Binding the helix and loop surface of an archaeal thioredoxin

How does a small protein grip a surface where greasy side chains alternate with polar groups? Covering hydrocarbon releases water, which is generally favorable, but a polar group stripped of water needs a new hydrogen-bond partner. That is the problem at this site on thioredoxin from Methanocaldococcus jannaschii, approached here with a helical minibinder of 92 residues.

Target sequence: MVRVMVVIRIFGTGCPKCNQTYENVKKAVEELGIDAEIVKVTDVNEIAEWVFVTPGVAFDDVIVFEGKIPSVEEIKEELKSYLEGK

Starting binder: SYPPAARAFRERFLRILDEIVPAAHARELAVRIFDQVMRDGGLSGLTVDQFTRIALSVADDHRREFPEEADSDIDQVVISGAALHRIMLASQ

In silico complex, binder last:
């Protein structure tokens, strides 16, 4: 029902790196003031459909980070670029 | 001996893990997963979901044997193996 500007998926089984990635994404979305749905993907079967290495981050269907904890600033930059090219 | 495609999978799986999982027994887990997959009829007959079910069962046994290893490292072995299988199935 509600339309968002982007769906952000975070791939990981709940490890410290994955939790930090989630927090950084939340902060980036908050700082940009955008309407985003943030979804944690924690099931191994599902994660393996998207990435080789966790943590992973996707904007809609596009993997933007894999195997690293992106900084808040990196996420903001990638979000701006993604939304602008939409 | 294993067919060429299976040997390529095993070699690539181990190589990926050398880059990303420092756990002392990560290679042993990967070999155990591969061996169980081959006992269960081979890679070409397995969906990614079936591969993952085998891998998770083997990982549970591995956790009991090596309780000092981080769950995140064990999970990463399973994820990387399943993702590799998906990629290699798609190339056929």
């Amino acid at each position: 029902m509600v339309r968002v500007m982007v769906v952000i998926r975070i791939f990981g089984t709940g490890c410290p790196k994955c939790n930090q990635t989630y927090e950084n994404v939340k902060k980036a979305v908050e700082e940009l003031g955008i309407d985003a749905e943030i979804v944690k993907v924690t099931d191994v079967n599902e994660i393996a459909e998207w990435v080789f290495v966790t943590p992973g981050v996707a904007f809609d269907d596009v993997i933007v980070f894999e195997g690293k904890i992106p900084s808040v600033e990196e996420i903001k930059e990638e979000l701006k670029s993604y939304l602008e090219g939409k | 001996s294993y067919p060429p495609a299976a040997r390529a999978f095993r070699e690539r799986f181990l190589r990926i893990l050398d880059e990303i999982v420092p756990a002392a027994h990560a290679r042993e887990l990967a070999v155990r997963i591969f061996d169980q997959v081959m006992r269960d009829g081979g890679l070409s007959g397995l969906t990614v979901d079936q591969f993952t079910r085998i891998a998770l069962s083997v990982a549970d046994d591995h956790r009991r044997e090596f309780p000092e290893e981080a769950d995140s490292d064990i999970d990463q072995v399973v994820i990387s193996g399943a993702a590799l299988h998906r990629i290699m199935l798609a190339s056929q």

All structures and binding effects here are computed predictions, and experiments might show something different.

The site includes a target helix bearing V44, N45, I47, A48 and E49, the following loop from V51 to T54, and another loop bearing T13 and C15. Binder helix 4 makes most of the starting contacts, helped by helices 1 and 3. Each step applies substitutions to the running best, which is initially the starting binder.

1. Q: Does the I16M+T52A+I87E variant show enhanced predicted affinity over the start? A: Yes, enhanced. On helix 3, A52 gives up the threonine's hydrogen bond to target N45 and now only grazes it. M16 on helix 1 and E87 on helix 4 lie against target F52, as the isoleucines did, while binder R86 loses its hydrogen bond to the backbone of target A48. These contacts do not explain the gain. All three substitutions are carried forward.

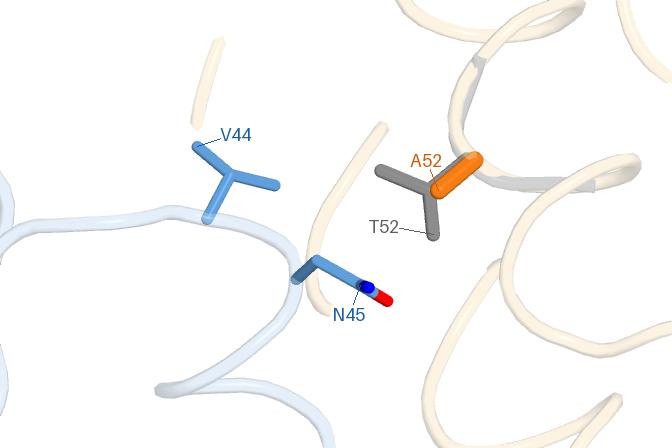
T52A beside target V44 and N45, with the old side chain gray, the new one orange and target residues blue. Throughout, dashed lines are the polar contacts of just the one model drawn; the text counts only contacts that most of the models share.

2. Q: True or false: the Q76R variant is predicted to bind less tightly than the running best. A: True, far less tightly. From helix 4, Q76 hydrogen-bonds to the backbone of target F52 and T54 and to the T54 side chain. Arginine reaches the backbone of target T54 and G67, but drops the other bonds and sits near the positive target K17. A disrupted network and charge repulsion are likely causes.

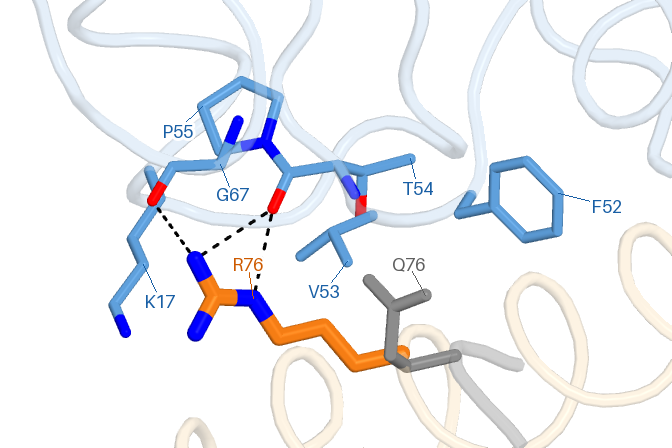
Q76R with target K17, F52, V53, T54, P55 and G67.

3. Q: Does I20N+D60Q+S72D compromise modelled binding relative to the running best? A: Yes, slightly. N20 on helix 1 still meets target V53, which binder M16 now also reaches. D72 on helix 4 stays against target C15, and position 60 on helix 3 has no lasting target contact in either form. Nothing here clearly accounts for the small loss.

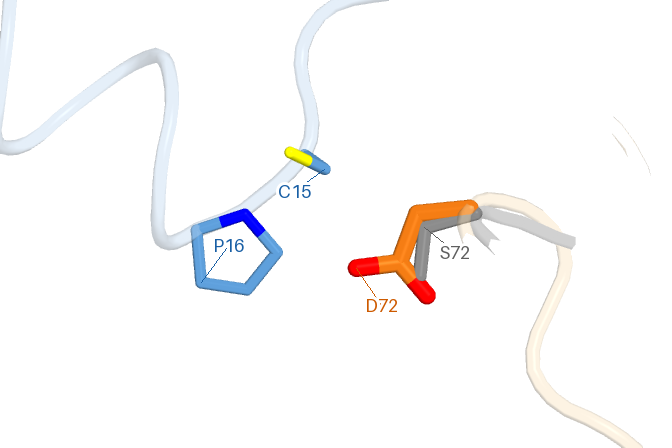
S72D beside target C15 and P16.

4. Q: Is S80Y+A83Y+E87Y expected to enhance affinity over the running best? A: No, it is greatly diminished. Along helix 4, Y80 trades serine's hydrogen bond to the target F52 backbone for packing, Y83 spreads onto target V51, and Y87 has no stable contact. Binder I20 and I79 now meet target F52, while binder M16 and L84 lose it. Large rings at the formerly small positions probably force a poorer fit.

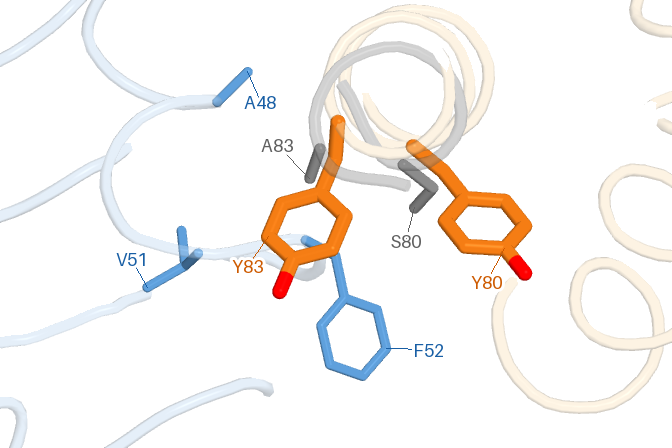
A83Y and S80Y with target A48, V51 and F52.

5. Q: True or false: the M16W+S72G+S80D variant has weaker computed binding than the running best. A: True, much weaker. Previously, M16 met target F52, S72 met target C15, and S80 bonded to the target F52 backbone. The variant cannot be placed reliably, so its contacts are unknown. Tryptophan's bulk, glycine's tendency to loosen helices and a buried aspartate charge are all possible causes.

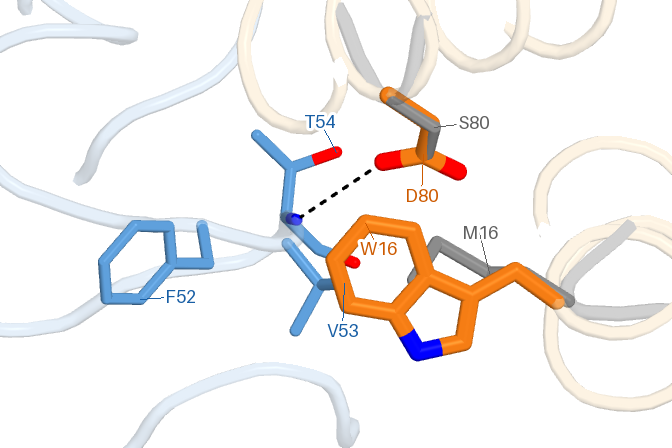
M16W and S80D near target F52, V53 and T54, with the old binder laid onto the new pose.

6. Q: Does S80A compromise predicted binding relative to the running best? A: No, it roughly matches it. Removing the hydroxyl removes the hydrogen bond to the target F52 backbone. Meanwhile, binder R86 gains bonds to the backbone of target A48 and E49, and binder V78 leaves target V44. Either the serine's bond is worth little or the shifts compensate. S80 stays.

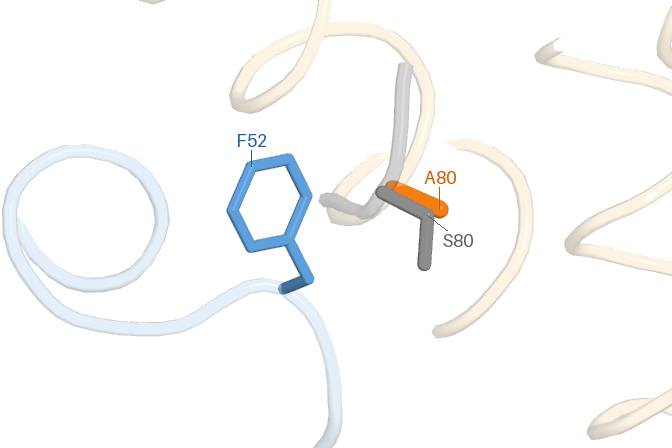
S80A beside target F52.

7. Q: Does the Y2S+I20N+A82I variant show enhanced modelled affinity over the running best? A: Yes, enhanced. On helix 4, A82 hardly reached target A48, whereas I82 rests against it, as binder I79 now does too. N20 keeps target V53, joined by binder M16, and loop position 2 has no regular target contact. Better hydrophobic coverage by I82 is a plausible explanation, although it is not tested alone. All three substitutions are carried forward.

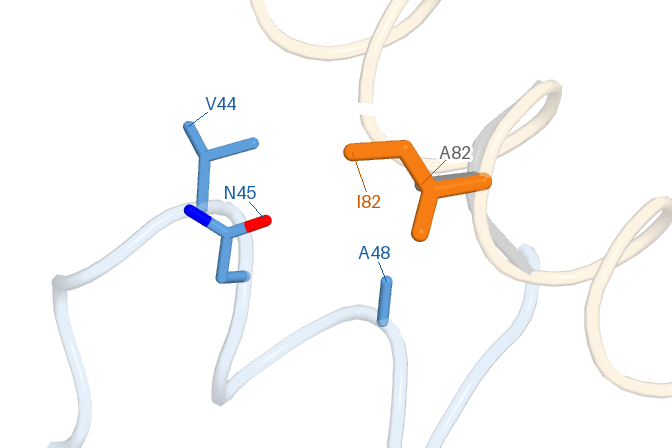
A82I with target V44, N45 and A48.

8. Q: True or false: the L84Y variant is expected to bind less tightly than the running best. A: True, it binds less tightly in the model. Either residue on helix 4 contacts target F52, but with tyrosine, binder M16 loses that ring and binder V78 loses target V44. New contacts from binder I79 and R86 do not rescue it. The larger, more rigid side chain may disturb the packing around target F52.

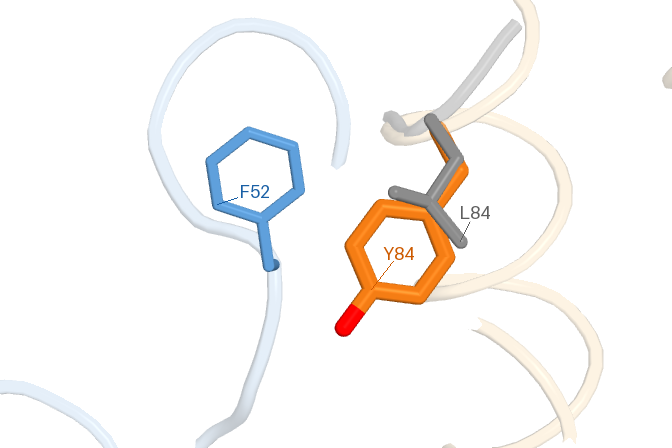
L84Y beside target F52.

9. Q: Does D60Q+S80A+A83G compromise computed binding relative to the running best? A: Yes, it does. Q60 makes no persistent contact, A80 lacks the bond to the target F52 backbone, and G83 only brushes target A48 and F52, where alanine fitted against them. Since S80A alone was tolerated in step 6, suspicion falls on the glycine.

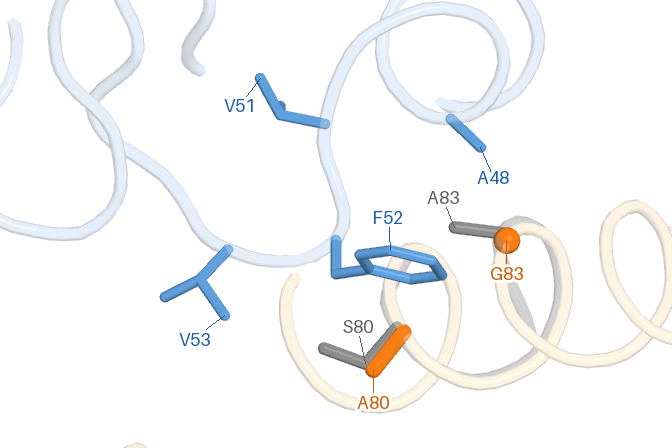
A83G and S80A with target A48, V51, F52 and V53.

10. Q: Does A83G alone enhance predicted affinity over the running best? A: No, it is diminished. The same packing against target A48 and F52 fades, so this substitution is sufficient to give a loss like that in step 9. Alanine's methyl group probably fills a small space between the target's helix and loop, and glycine may also make binder helix 4 less stable.

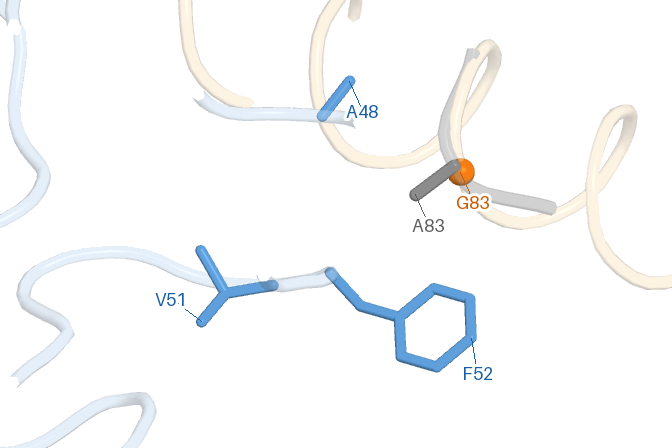
A83G with target A48, V51 and F52.

11. Q: True or false: the V78L variant is modelled as binding less tightly than the running best. A: False; binding is roughly equal. Valine on helix 4 sits against target V44, while leucine, though longer, scarcely touches it. This contact seems to contribute little, and a larger side chain need not pack more closely. V78 stays.

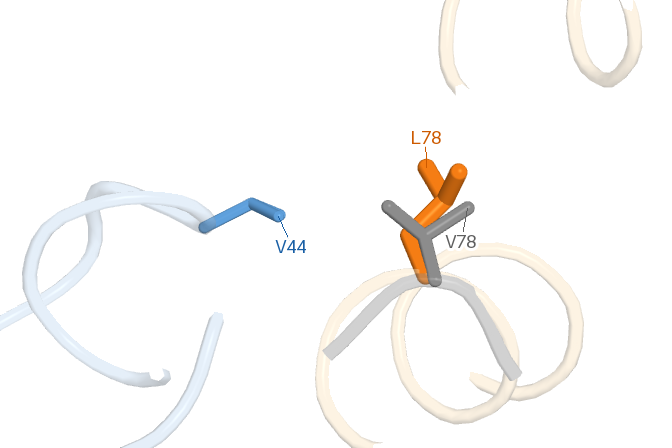
V78L beside target V44.

12. Q: Is L56H+V78I+I79W predicted to compromise binding relative to the running best? A: Yes, severely. Beforehand, L56 on helix 3 skimmed target N45, V78 met target V44, and I79 on helix 4 nestled among target V44, I47 and A48. No trustworthy arrangement emerges for the variant. Tryptophan may be too large for the isoleucine's place, but the substitutions are not separated here.

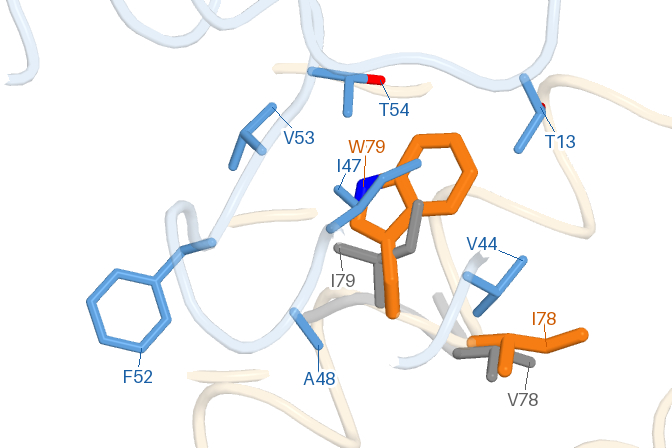
I79W and V78I with target residues including V44, I47, A48 and F52.

13. Q: Does the A5I+S72D+E87Q variant show enhanced computed affinity over the running best? A: No, comparable. Position 5 on helix 1 stays out of steady contact, D72 still meets target C15, and Q87 still meets target F52. Binder L56 takes over from V78 against target V44. Charge at positions 72 and 87 seems to matter little, unless the effects cancel. None is kept.

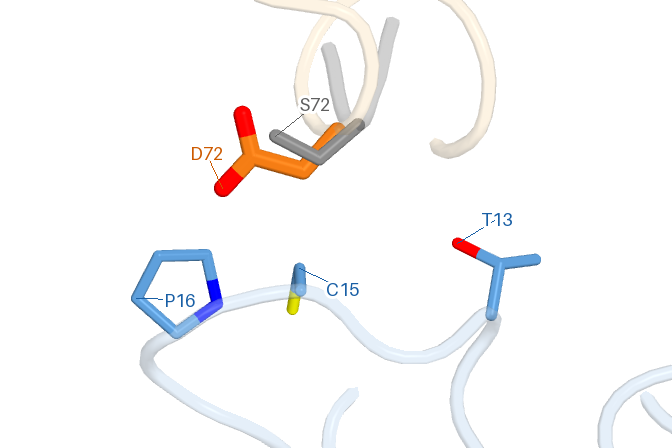
S72D with target T13, C15 and P16.

14. Q: True or false: M16I+Q76E+S80A weakens predicted binding relative to the running best. A: False; binding is roughly equal. I16 keeps target F52 but loses V53. E76 and A80 give up the bonds to the target F52 backbone, yet E76 still bonds to the backbone and side chain of target T54. Glutamate shares glutamine's reach and ability to accept hydrogen bonds, which may explain the contrast with arginine. The running best is unchanged.

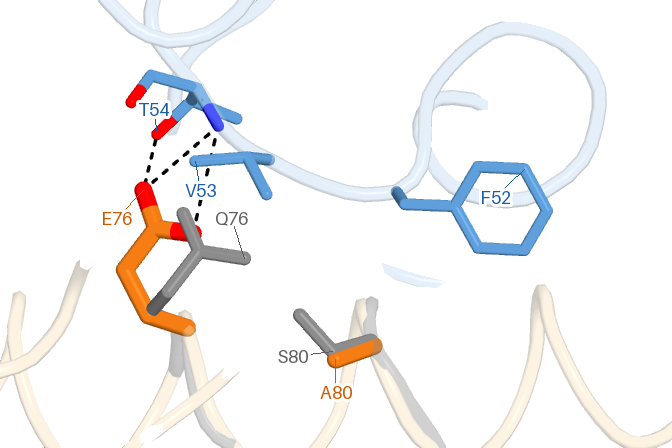
Q76E and S80A with target F52, V53 and T54.

15. Q: Does L56H compromise modelled binding relative to the running best? A: No, it's an improvement. Leucine made only glancing contact with target N45, whereas histidine hydrogen-bonds to it and lies against target V44. A flat ring with polar nitrogens appears to suit these neighboring polar and greasy residues. This also suggests that the loss in step 12 involved the accompanying substitutions. L56H is carried forward.

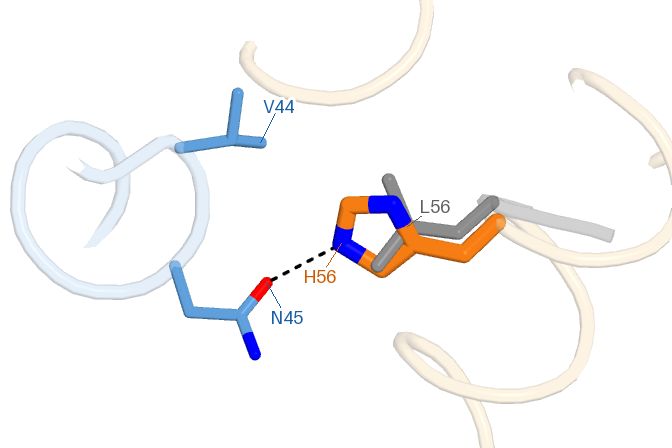
L56H beside target V44 and N45.

16. Q: Is the E87Y variant expected to show enhanced affinity over the running best? A: No, comparable. Tyrosine contacts target F52 just as glutamate does, so an aromatic partner here brings no evident benefit. Its tolerance points toward the tyrosines at 80 and 83 as the likelier trouble in step 4. E87 stays.

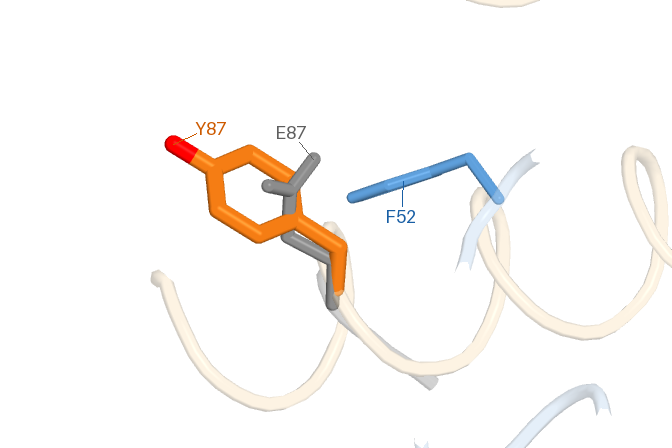
E87Y beside target F52.

17. Q: True or false: the R12W+H56M+R86K variant is predicted to bind less tightly than the running best. A: True, by a wide margin. M56 loses histidine's bond to target N45 and its packing with target V44. In the running best, R86 on helix 4 bonds to the backbone of target A48 and E49, which the shorter lysine hardly reaches. Position 12 on helix 1 only grazes target F52 either way. The lost contacts probably matter, but their shares are unknown, and step 1 improved despite losing an R86 bond.

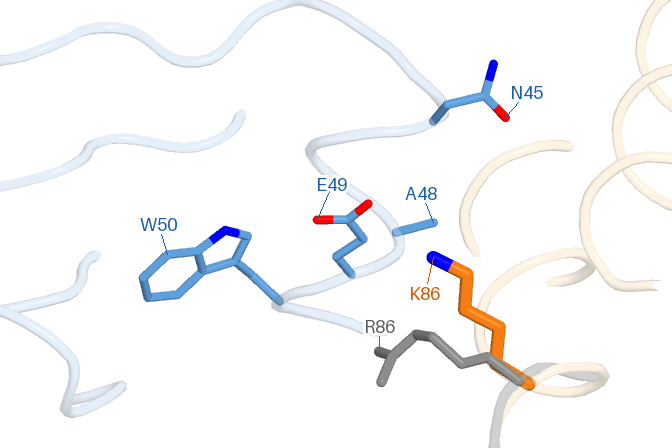
R86K with target N45, A48, E49 and W50.

18. Q: Does N20L+Q76I+I79W compromise computed binding relative to the running best? A: Yes, heavily. N20 had touched target V53, Q76 had bonded to the target loop, and I79 had fitted against the target helix. The variant's placement is too uncertain to assign contacts. Isoleucine's side chain cannot hydrogen-bond, and I79W again accompanies a large loss, so either may be responsible.

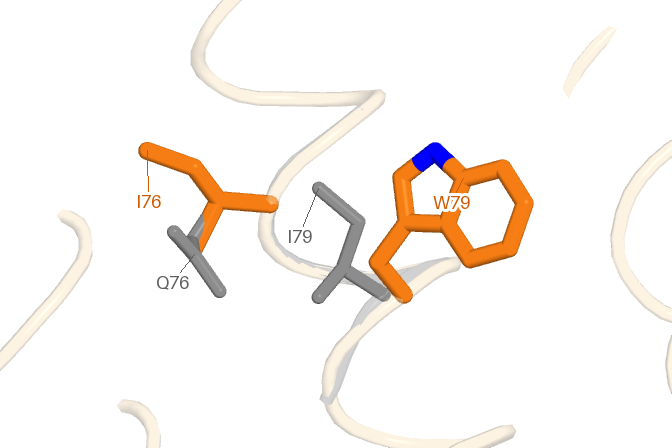
I79W and Q76I, with the old binder laid onto the new pose and no target residue near enough to draw.

The overall best is the design from step 15, which carries Y2S+I16M+I20N+T52A+L56H+A82I+I87E. Its predicted binding is far better than that of the start, and its interface is modelled with confidence.

Final binder: SSPPAARAFRERFLRMLDENVPAAHARELAVRIFDQVMRDGGLSGLTVDQFARIAHSVADDHRREFPEEADSDIDQVVISGIALHREMLASQ

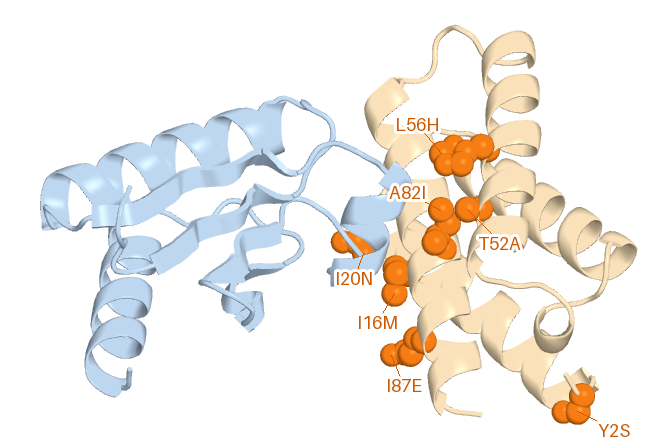
The whole final complex, with the target pale blue, the binder pale orange and side chains that differ from the start as orange spheres.

So what does this target want? The predictions favor a binder whose helix 4 offers closely fitted aliphatic side chains: isoleucine at 79 against target V44, I47 and A48, probably isoleucine at 82 over target A48, alanine at 83 between target A48 and F52, and leucine at 84 against target F52. Binder M16 adds cover over target F52 and V53.

Around this core, they favor polar groups of suitable reach: histidine at 56 for target N45, glutamine or perhaps glutamate at 76 for target T54, and, less certainly, arginine at 86 for the backbone of target A48 and E49. Binder position 80 accepts serine or alanine, while 78 and 87 allow some variety.

The predictions disfavor arginine at 76, glycine at 83 and tyrosine at 84. Large aromatic residues at 79, 80 and 83 also look best avoided, although that evidence comes only from combined substitutions.